The target is thioredoxin from Bacteria candidate phyla.

Target sequence: MKEQESATADNPLSKALKSKRPVLADFGRGTCIPCKMMQPILEKLQKEYAGKAEVLIIDVGEYAALARKYKIMMIPTQIFFDPSGKEVYRHQGFMPEQDIIAQLKKMGVE

Starting nanobody, numbered sequentially: QVQLVESGGGLVQPGRSLRLSCAASGYNFRYYRMAWYRQAPGKQRELVASILTEDVIDYADSVKGRFTISRDNGKNTVYLQMNSLKPEDTAVYYCNVLNSDYWGQGTQVTVSS

Backbone model:
Amino acid sequence: MKEQESATADNPLSKALKSKRPVLADFGRGTCIPCKMMQPILEKLQKEYAGKAEVLIIDVGEYAALARKYKIMMIPTQIFFDPSGKEVYRHQGFMPEQDIIAQLKKMGVE
Amino acid sequence: QVQLVESGGGLVQPGRSLRLSCAASGYNFRYYRMAWYRQAPGKQRELVASILTEDVIDYADSVKGRFTISRDNGKNTVYLQMNSLKPEDTAVYYCNVLNSDYWGQGTQVTVSS
């Protein structure tokens, strides 16, 4: 049985993009210090934006093909997708919570 | 000021090995994707290998199985282990922070009998 080699198959981002809601995907790694700093922010926002936006924490080692597809040049990187699944913004490095909230608001998410 | 300095090039016979080093200074690139490119005379510069993490590495098809990219973030250094060298590997090898203007001066690798 041959597995389908696609960054879009059977991964959390492809599932989130089908939701027709805005998506924030943080690409990082648990051993990366600024990535660790992102984690409590992202976990808080996952709760606050439940039903309004999908907030994902994506490990680049676990999802290397996905990191390759989206051309992750450094970690952490945050990518914002609109409800149609189109990337509309990305930020490299640590992104403060207020900047994330501002970007989501710009995308129509309260 | 950021500097990337490649070393380890030389003249070798086919089938031999070389290890290239790229020492970065002026900035720590530990969380950045680093790359090796090469350029043979009269050809366009081509990507040879890149590394974001030890689990996220890419190779050009022509070097897969023969070349290994690695990094030592404590030394702010990227390596390219080149085994089973072929005349077609002859080129100047450059270190680069991928998608940036930060390039080294290059190190010549010549593979000939």
């Amino acid at each position: 049985m041959k597995e389908q080699e696609s960054a879009t198959a059977d991964n959390p981002l492809s599932k989130a993009l089908k939701s027709k809601r805005p998506v924030l995907a943080d690409f990082g790694r648990g051993t990366c210090i600024p990535c660790k700093m992102m984690q409590p922010i992202l976990e808080k926002l996952q709760k606050e934006y439940a039903g309004k936006a999908e907030v994902l924490i994506i490990d680049v080692g676990e999802y290397a093909a996905l990191a390759r597809k989206y051309k992750i040049m450094m970690i952490p990187t945050q990518i914002f997708f609109d409800p149609s699944g189109k990337e509309v913004y990305r930020h490299q490095g640590f992104m403060p919570e207020q900047d994330i909230i501002a970007q989501l608001k710009k995308m129509g998410v309260e | 000021q950021v500097q990337l300095v490649e070393s380890g090039g030389g003249l070798v016979q086919p089938g031999r090995s070389l290890r290239l080093s790229c020492a970065a200074s002026g900035y720590n690139f530990r969380y950045y994707r680093m790359a090796w490119y090469r350029q043979a005379p009269g050809k366009q510069r081509e990507l040879v290998a890149s590394i974001l993490t030890e689990d996220v590495i890419d190779y050009a098809d022509s070097v897969k199985g023969r070349f290994t990219i690695s990094r030592d973030n404590g030394k702010n250094t990227v390596y390219l282990q080149m085994n089973s060298l072929k005349p077609e590997d002859t080129a100047v090898y450059y270190c680069n922070v991928l998608n940036s203007d930060y390039w080294g001066q290059g190190t010549q690798v010549t593979v000939s009998s």

All structures and binding outcomes here are a computer model's predictions, not measurements.

The first step, Y31F/Y32F, changes the binder's CDR1 loop, where Tyr31 lies against target Cys32, Pro34 and Ile75, and Tyr32 against Met74. The variant is predicted to bind less strongly, so the starting design remains the template. Both rings lose a hydroxyl, but no reliable pose emerges to explain the decline.

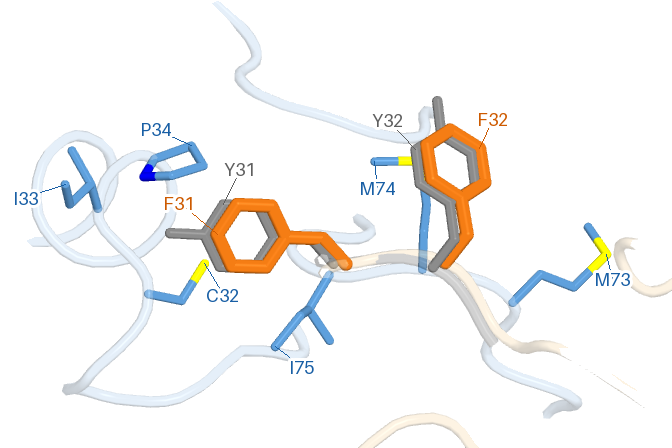
Y31F/Y32F near target Cys32, Pro34, Met74 and Ile75, with old side chains gray, new ones orange and target residues blue. The close-ups each come from a single predicted structure, whose polar contacts are dashed; the description keeps to bonds found in a majority of the models.

R33K/D55N replaces binder Arg33, which hydrogen-bonds to the target's Ile72 backbone, and CDR2's Asp55, which pairs with target Arg29. With these changes, binding is expected to weaken sharply. The pose is uncertain, though losing the salt bridge is a plausible cost.

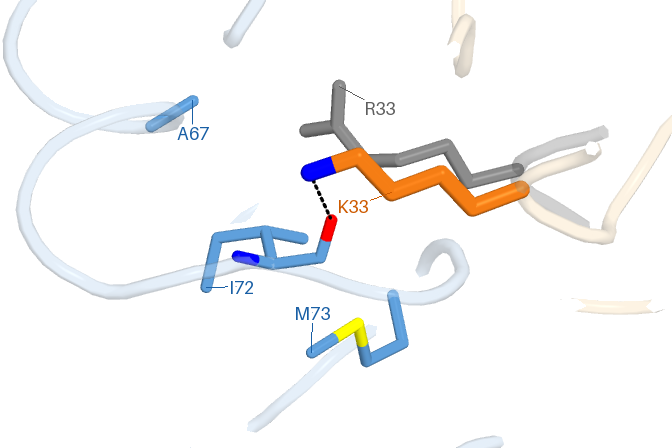
R33K beside target Ala67, Ile72 and Met73.

Y31H/R33W replaces two binder side chains that hydrogen-bond to the target backbone, at Ile33 and Ile72 respectively. We'd expect much stronger binding, and this variant becomes the template. The pose shifts: His31 still touches target Cys32, Pro34 and Ile75, while Trp33 lies against Ala64, Ala67 and Arg68. Backbone-to-backbone bonds to target Ile75 and Met73 survive. Covering the target helix's small alanines with a broad ring may drive the gain, though neither change is tested alone.

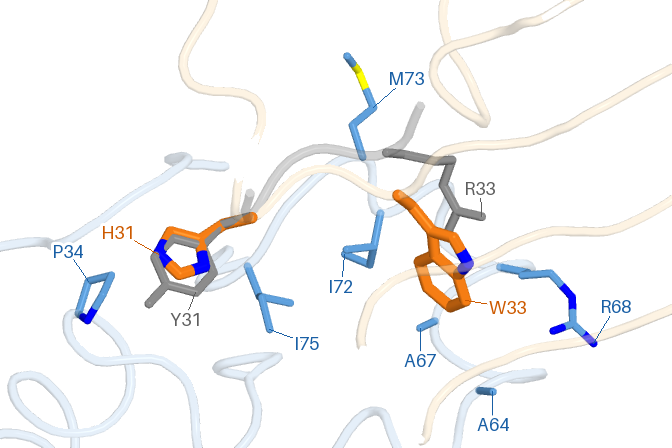
Y31H/R33W among target Pro34, Ala64, Ala67, Arg68 and Ile75.

L98Y/S100L alters CDR3, where Leu98 meets target Arg68 and Ser100 meets Met73. The variant is predicted to bind far more weakly than the template. Both new residues keep those partners, but binder Tyr32 loses Met73, perhaps through crowding.

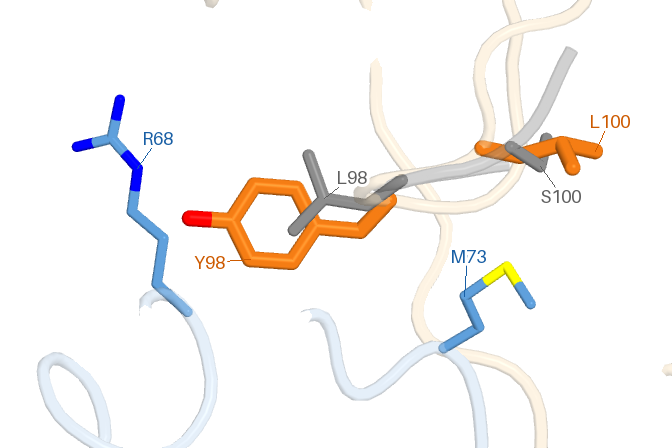
L98Y/S100L with target Arg68 and Met73.

H31T/Y32V replaces the binder rings resting on target Cys32, Pro34 and Ile75, and on Met73 and Met74. As modelled, the variant binds less strongly. Thr31 adds a hydrogen bond to target Ile75 but leaves Cys32 and Pro34, and Val32 only grazes the methionines. These small side chains seem to cover too little surface.

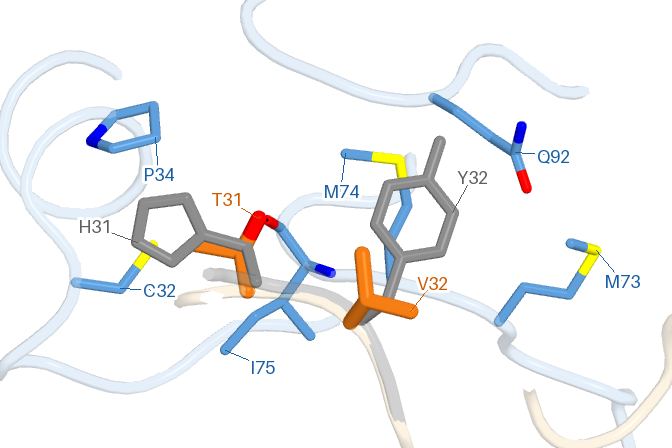
H31T/Y32V near target Cys32, Pro34, Met73, Met74 and Ile75.

Y32K/D55Y changes the binder's contact with both methionines and its salt bridge to target Arg29. Binding is expected to weaken greatly. No dependable pose results; a charge beside nonpolar residues and a lost ion pair could each contribute.

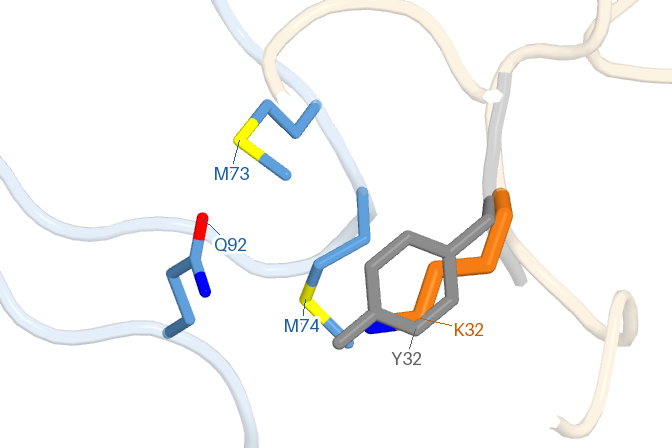
Y32K laid onto the template's pose, near target Met73, Met74 and Gln92.

H31R/T53Y replaces binder His31, on target Cys32, Pro34 and Ile75, and Thr53, which brushes Arg29. We'd expect weaker binding than the template's. Arg31 moves to target Met74 while Tyr53 takes over Cys32 and Ile75, apparently an incomplete substitute for the histidine and its backbone bond.

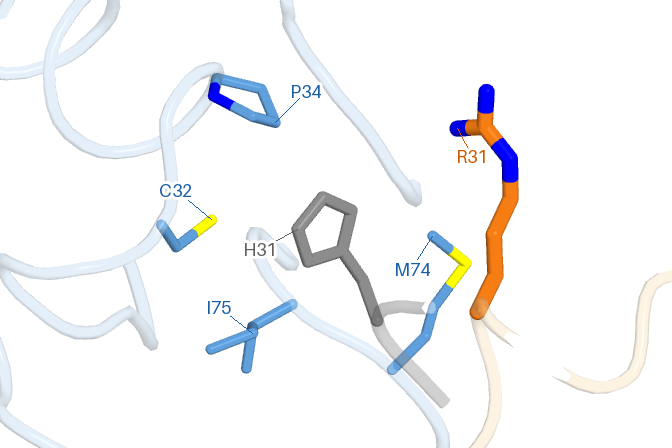
H31R with target Cys32, Pro34, Met74 and Ile75.

Y32H/T53V changes the binder ring on target Met73 and Met74 and the threonine near Arg29. Predicted binding is on par with the template, which is kept. His32 holds both methionines, suggesting that another polar ring can serve, and Val53 makes only glancing contacts.

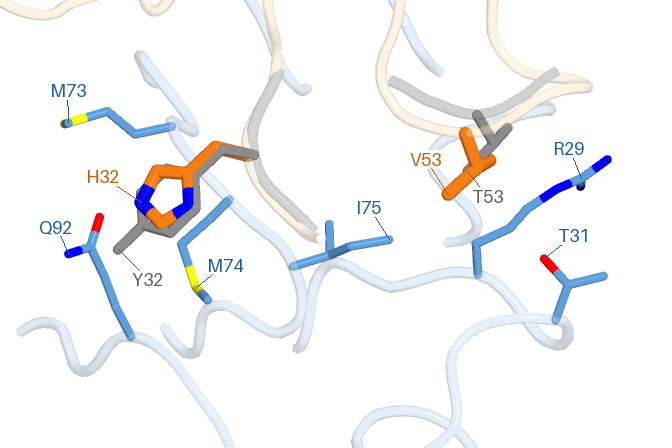
Y32H/T53V near target Arg29, Thr31, Met73, Met74 and Ile75.

R30E/L98K replaces binder Arg30, which has no stable contact, and Leu98, which leans on target Arg68. The variant is predicted to bind more strongly and becomes the template. Glu30 also lacks a partner, and Lys98 only skims target Ile72 and Met73. Elsewhere, binder Trp33 trades Ala64 for Ile72, Val56 trades Arg29 for Val60, and Thr53 settles against Arg29. The benefit may be indirect, as the changed residues' own contacts do not explain it.

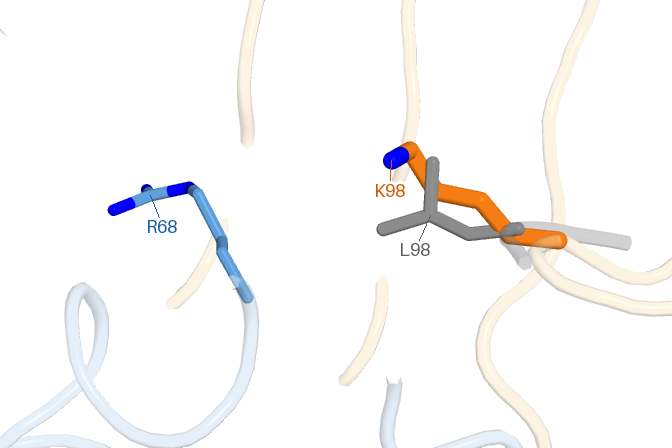
L98K beside target Arg68.

V56L/N99R changes binder Val56, on target Val60, and Asn99, which touches Lys71 and hydrogen-bonds to the Ile72 backbone. Binding is expected to weaken markedly. Leu56 moves to target Ala64, while Arg99 touches Lys71 and Met73 without that bond. Binder Leu52 also leaves Val60, so uncovering this valine may add to the cost.

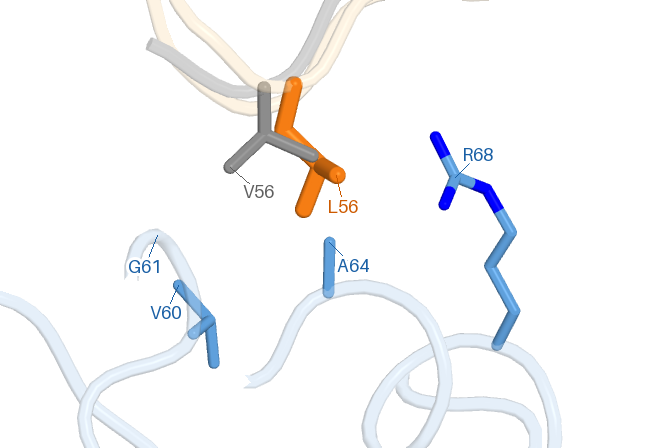
V56L near target Val60, Gly61, Ala64 and Arg68.

Y32L/S100P alters two binder residues that share target Met73. We'd expect much weaker binding. Leu32 keeps only Met74, Pro100 has no lasting contact, and binder Trp33 slips from the helix onto Met73. Losing the ring or constraining CDR3 may unsettle this cluster.

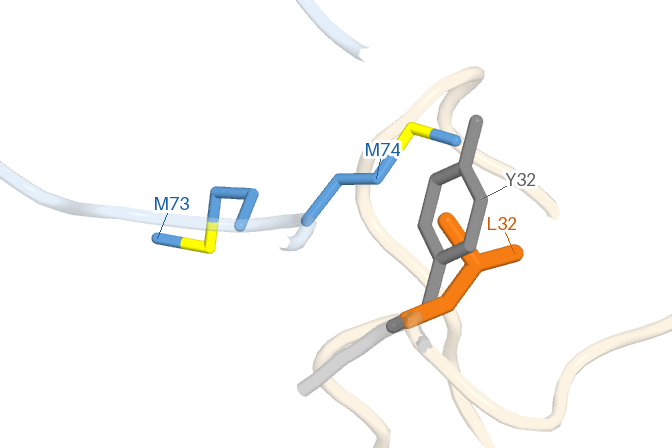
Y32L with target Met73 and Met74.

L52R/K98M replaces binder Leu52, against target Val60 and Ile75, and Lys98, at the edge of Ile72 and Met73. The variant is predicted to bind far more weakly. It cannot be placed reliably, but arginine's charge seems ill suited to the leucine's nonpolar site.

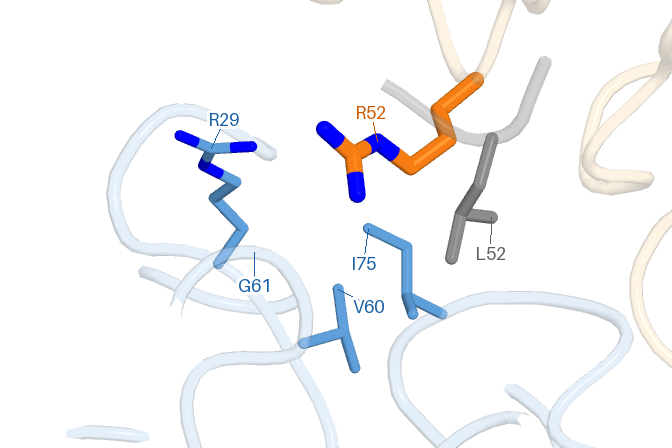
L52R near target Arg29, Val60, Gly61 and Ile75.

T53S/S100D changes the binder residues against target Arg29 and Met73. As modelled, the variant binds much less strongly. In a shifted pose, Ser53 loses contact and binder His31 leaves Cys32 and Ile75. Asp100 stays on target Met73, where its charge may be unwelcome.

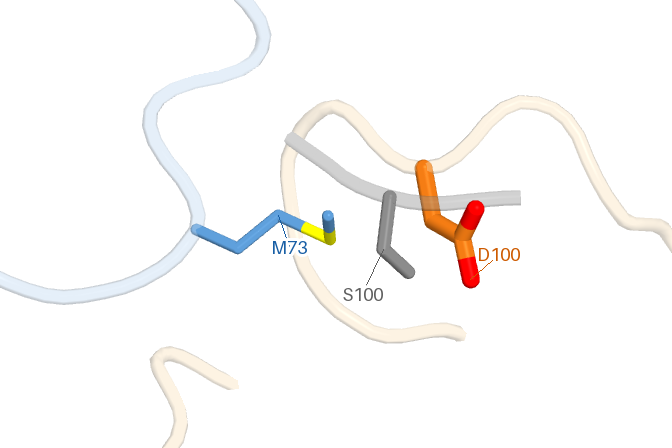
S100D beside target Met73, with the old binder laid onto the new pose.

H31I/S100V replaces binder His31, on target Cys32, Pro34 and Ile75, and Ser100, on Met73. Binding is expected to fall steeply. Ile31 keeps the backbone bond but misses Pro34, and binder Val100, Tyr32 and Val97 all come away from Met73. Thinner coverage of both patches is a likely cause.

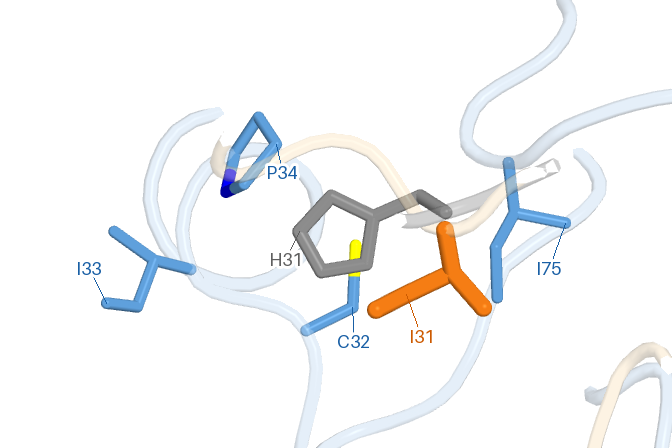
H31I with target Cys32, Ile33, Pro34 and Ile75.

V56P/D58E alters CDR2's contact with target Val60 and its salt bridge to Arg68. We'd expect far weaker binding. Neither new residue holds a contact, the pose shifts, and binder His31 loses its bond to Ile75. Proline may distort the loop, or glutamate may be too long for the pairing.

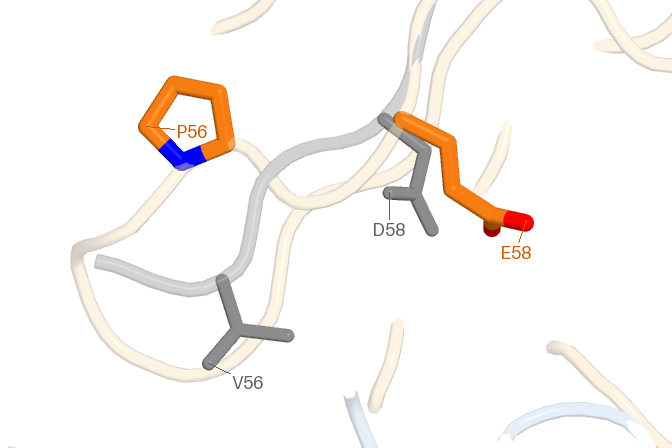
V56P/D58E, with the old binder laid onto the new pose and no target residue close enough to draw.

D58Y/S100F puts rings at the binder positions facing target Arg68 and Met73. The variant is predicted to show much weaker binding. Phe100 keeps Met73, but Tyr58 finds no steady partner and binder Trp33 also loses Arg68, suggesting that releasing this arginine is costly.

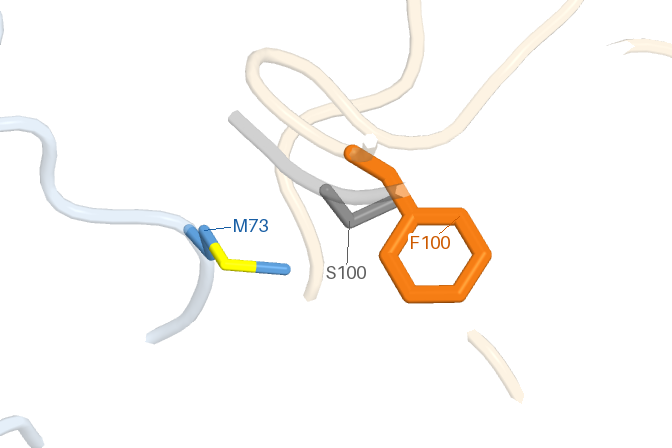
S100F beside target Met73.

H31F/E54D changes binder His31, on target Cys32, Pro34 and Ile75, and Glu54, which has no regular partner. The variant is computed to bind less strongly. Asp54 stays unengaged, while Phe31 keeps Cys32, Pro34 and the backbone bond but no longer packs against Ile75, which may explain the decline.

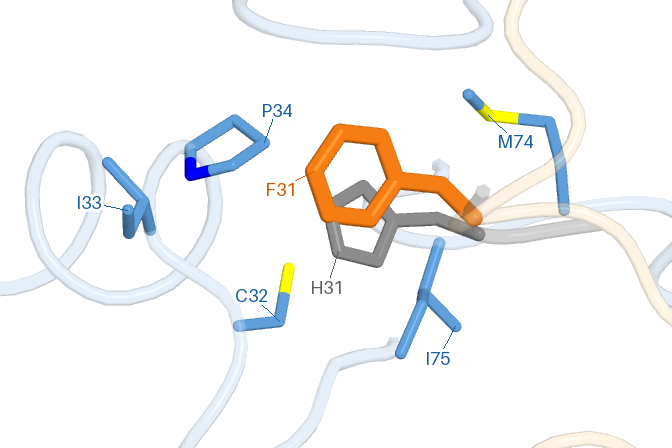
H31F near target Cys32, Pro34, Met74 and Ile75.

L52Y/D55V replaces binder Leu52, on target Val60 and Ile75, and Asp55, paired with Arg29. Binding is expected to weaken severely. Tyr52 hydrogen-bonds to the Ile75 backbone, but the pose shifts, the salt bridge disappears, and binder His31 loses Cys32, Pro34 and its own bond to Ile75. The new bond apparently cannot repay those losses.

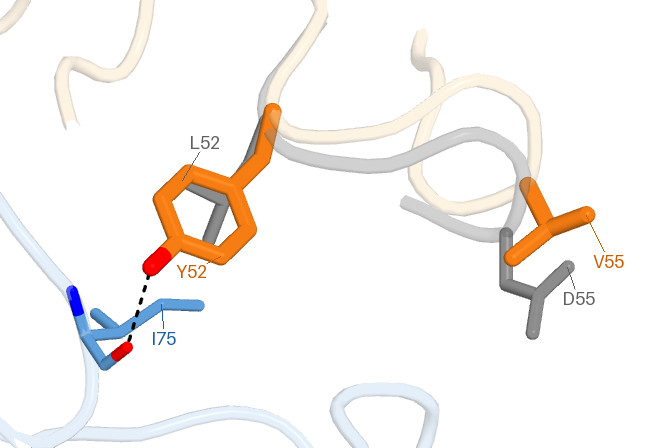
L52Y/D55V beside target Ile75, with the old binder laid onto the new pose.

The best design carries R30E/Y31H/R33W/L98K and is predicted, with a confidently modelled interface, to bind far more strongly than the start.

Final sequence: QVQLVESGGGLVQPGRSLRLSCAASGYNFEHYWMAWYRQAPGKQRELVASILTEDVIDYADSVKGRFTISRDNGKNTVYLQMNSLKPEDTAVYYCNVKNSDYWGQGTQVTVSS

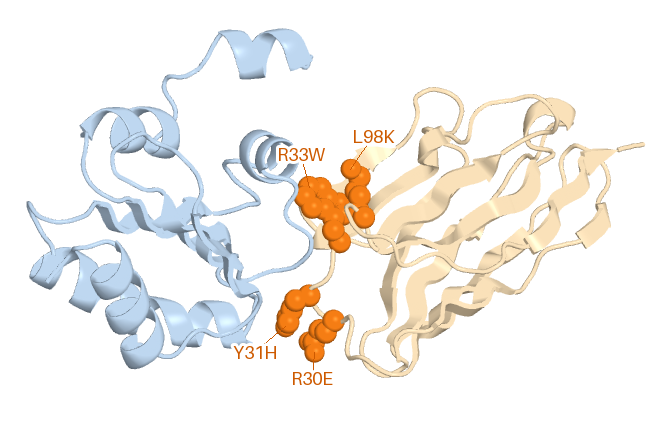
The final complex, with the target pale blue, the binder pale orange and the changed side chains as orange spheres.

The predictions favor a CDR1 whose backbone bonds to target Met73 and Ile75 and which presents three rings: histidine at 31 against Cys32, Pro34 and Ile75, tyrosine or perhaps histidine at 32 over the methionines, and tryptophan at 33 against Ala67, Arg68 and Ile72. In CDR2, they favor nonpolar Leu52 and Val56 around target Val60, Thr53 and Asp55 at Arg29, and Asp58 paired with Arg68. In CDR3, Asn99 bonds to the target's Ile72 backbone, while Val97 and a small Ser100 flank Met73. Binder Glu30 and Lys98 are favored together despite little direct contact.

Since every step pairs two changes, these preferences are inferences. The predictions argue against replacing either salt-bridging aspartate, putting non-aromatic residues at binder positions 31 or 32, adding bulk or charge at 52 or 100, and placing proline at 56 or 100.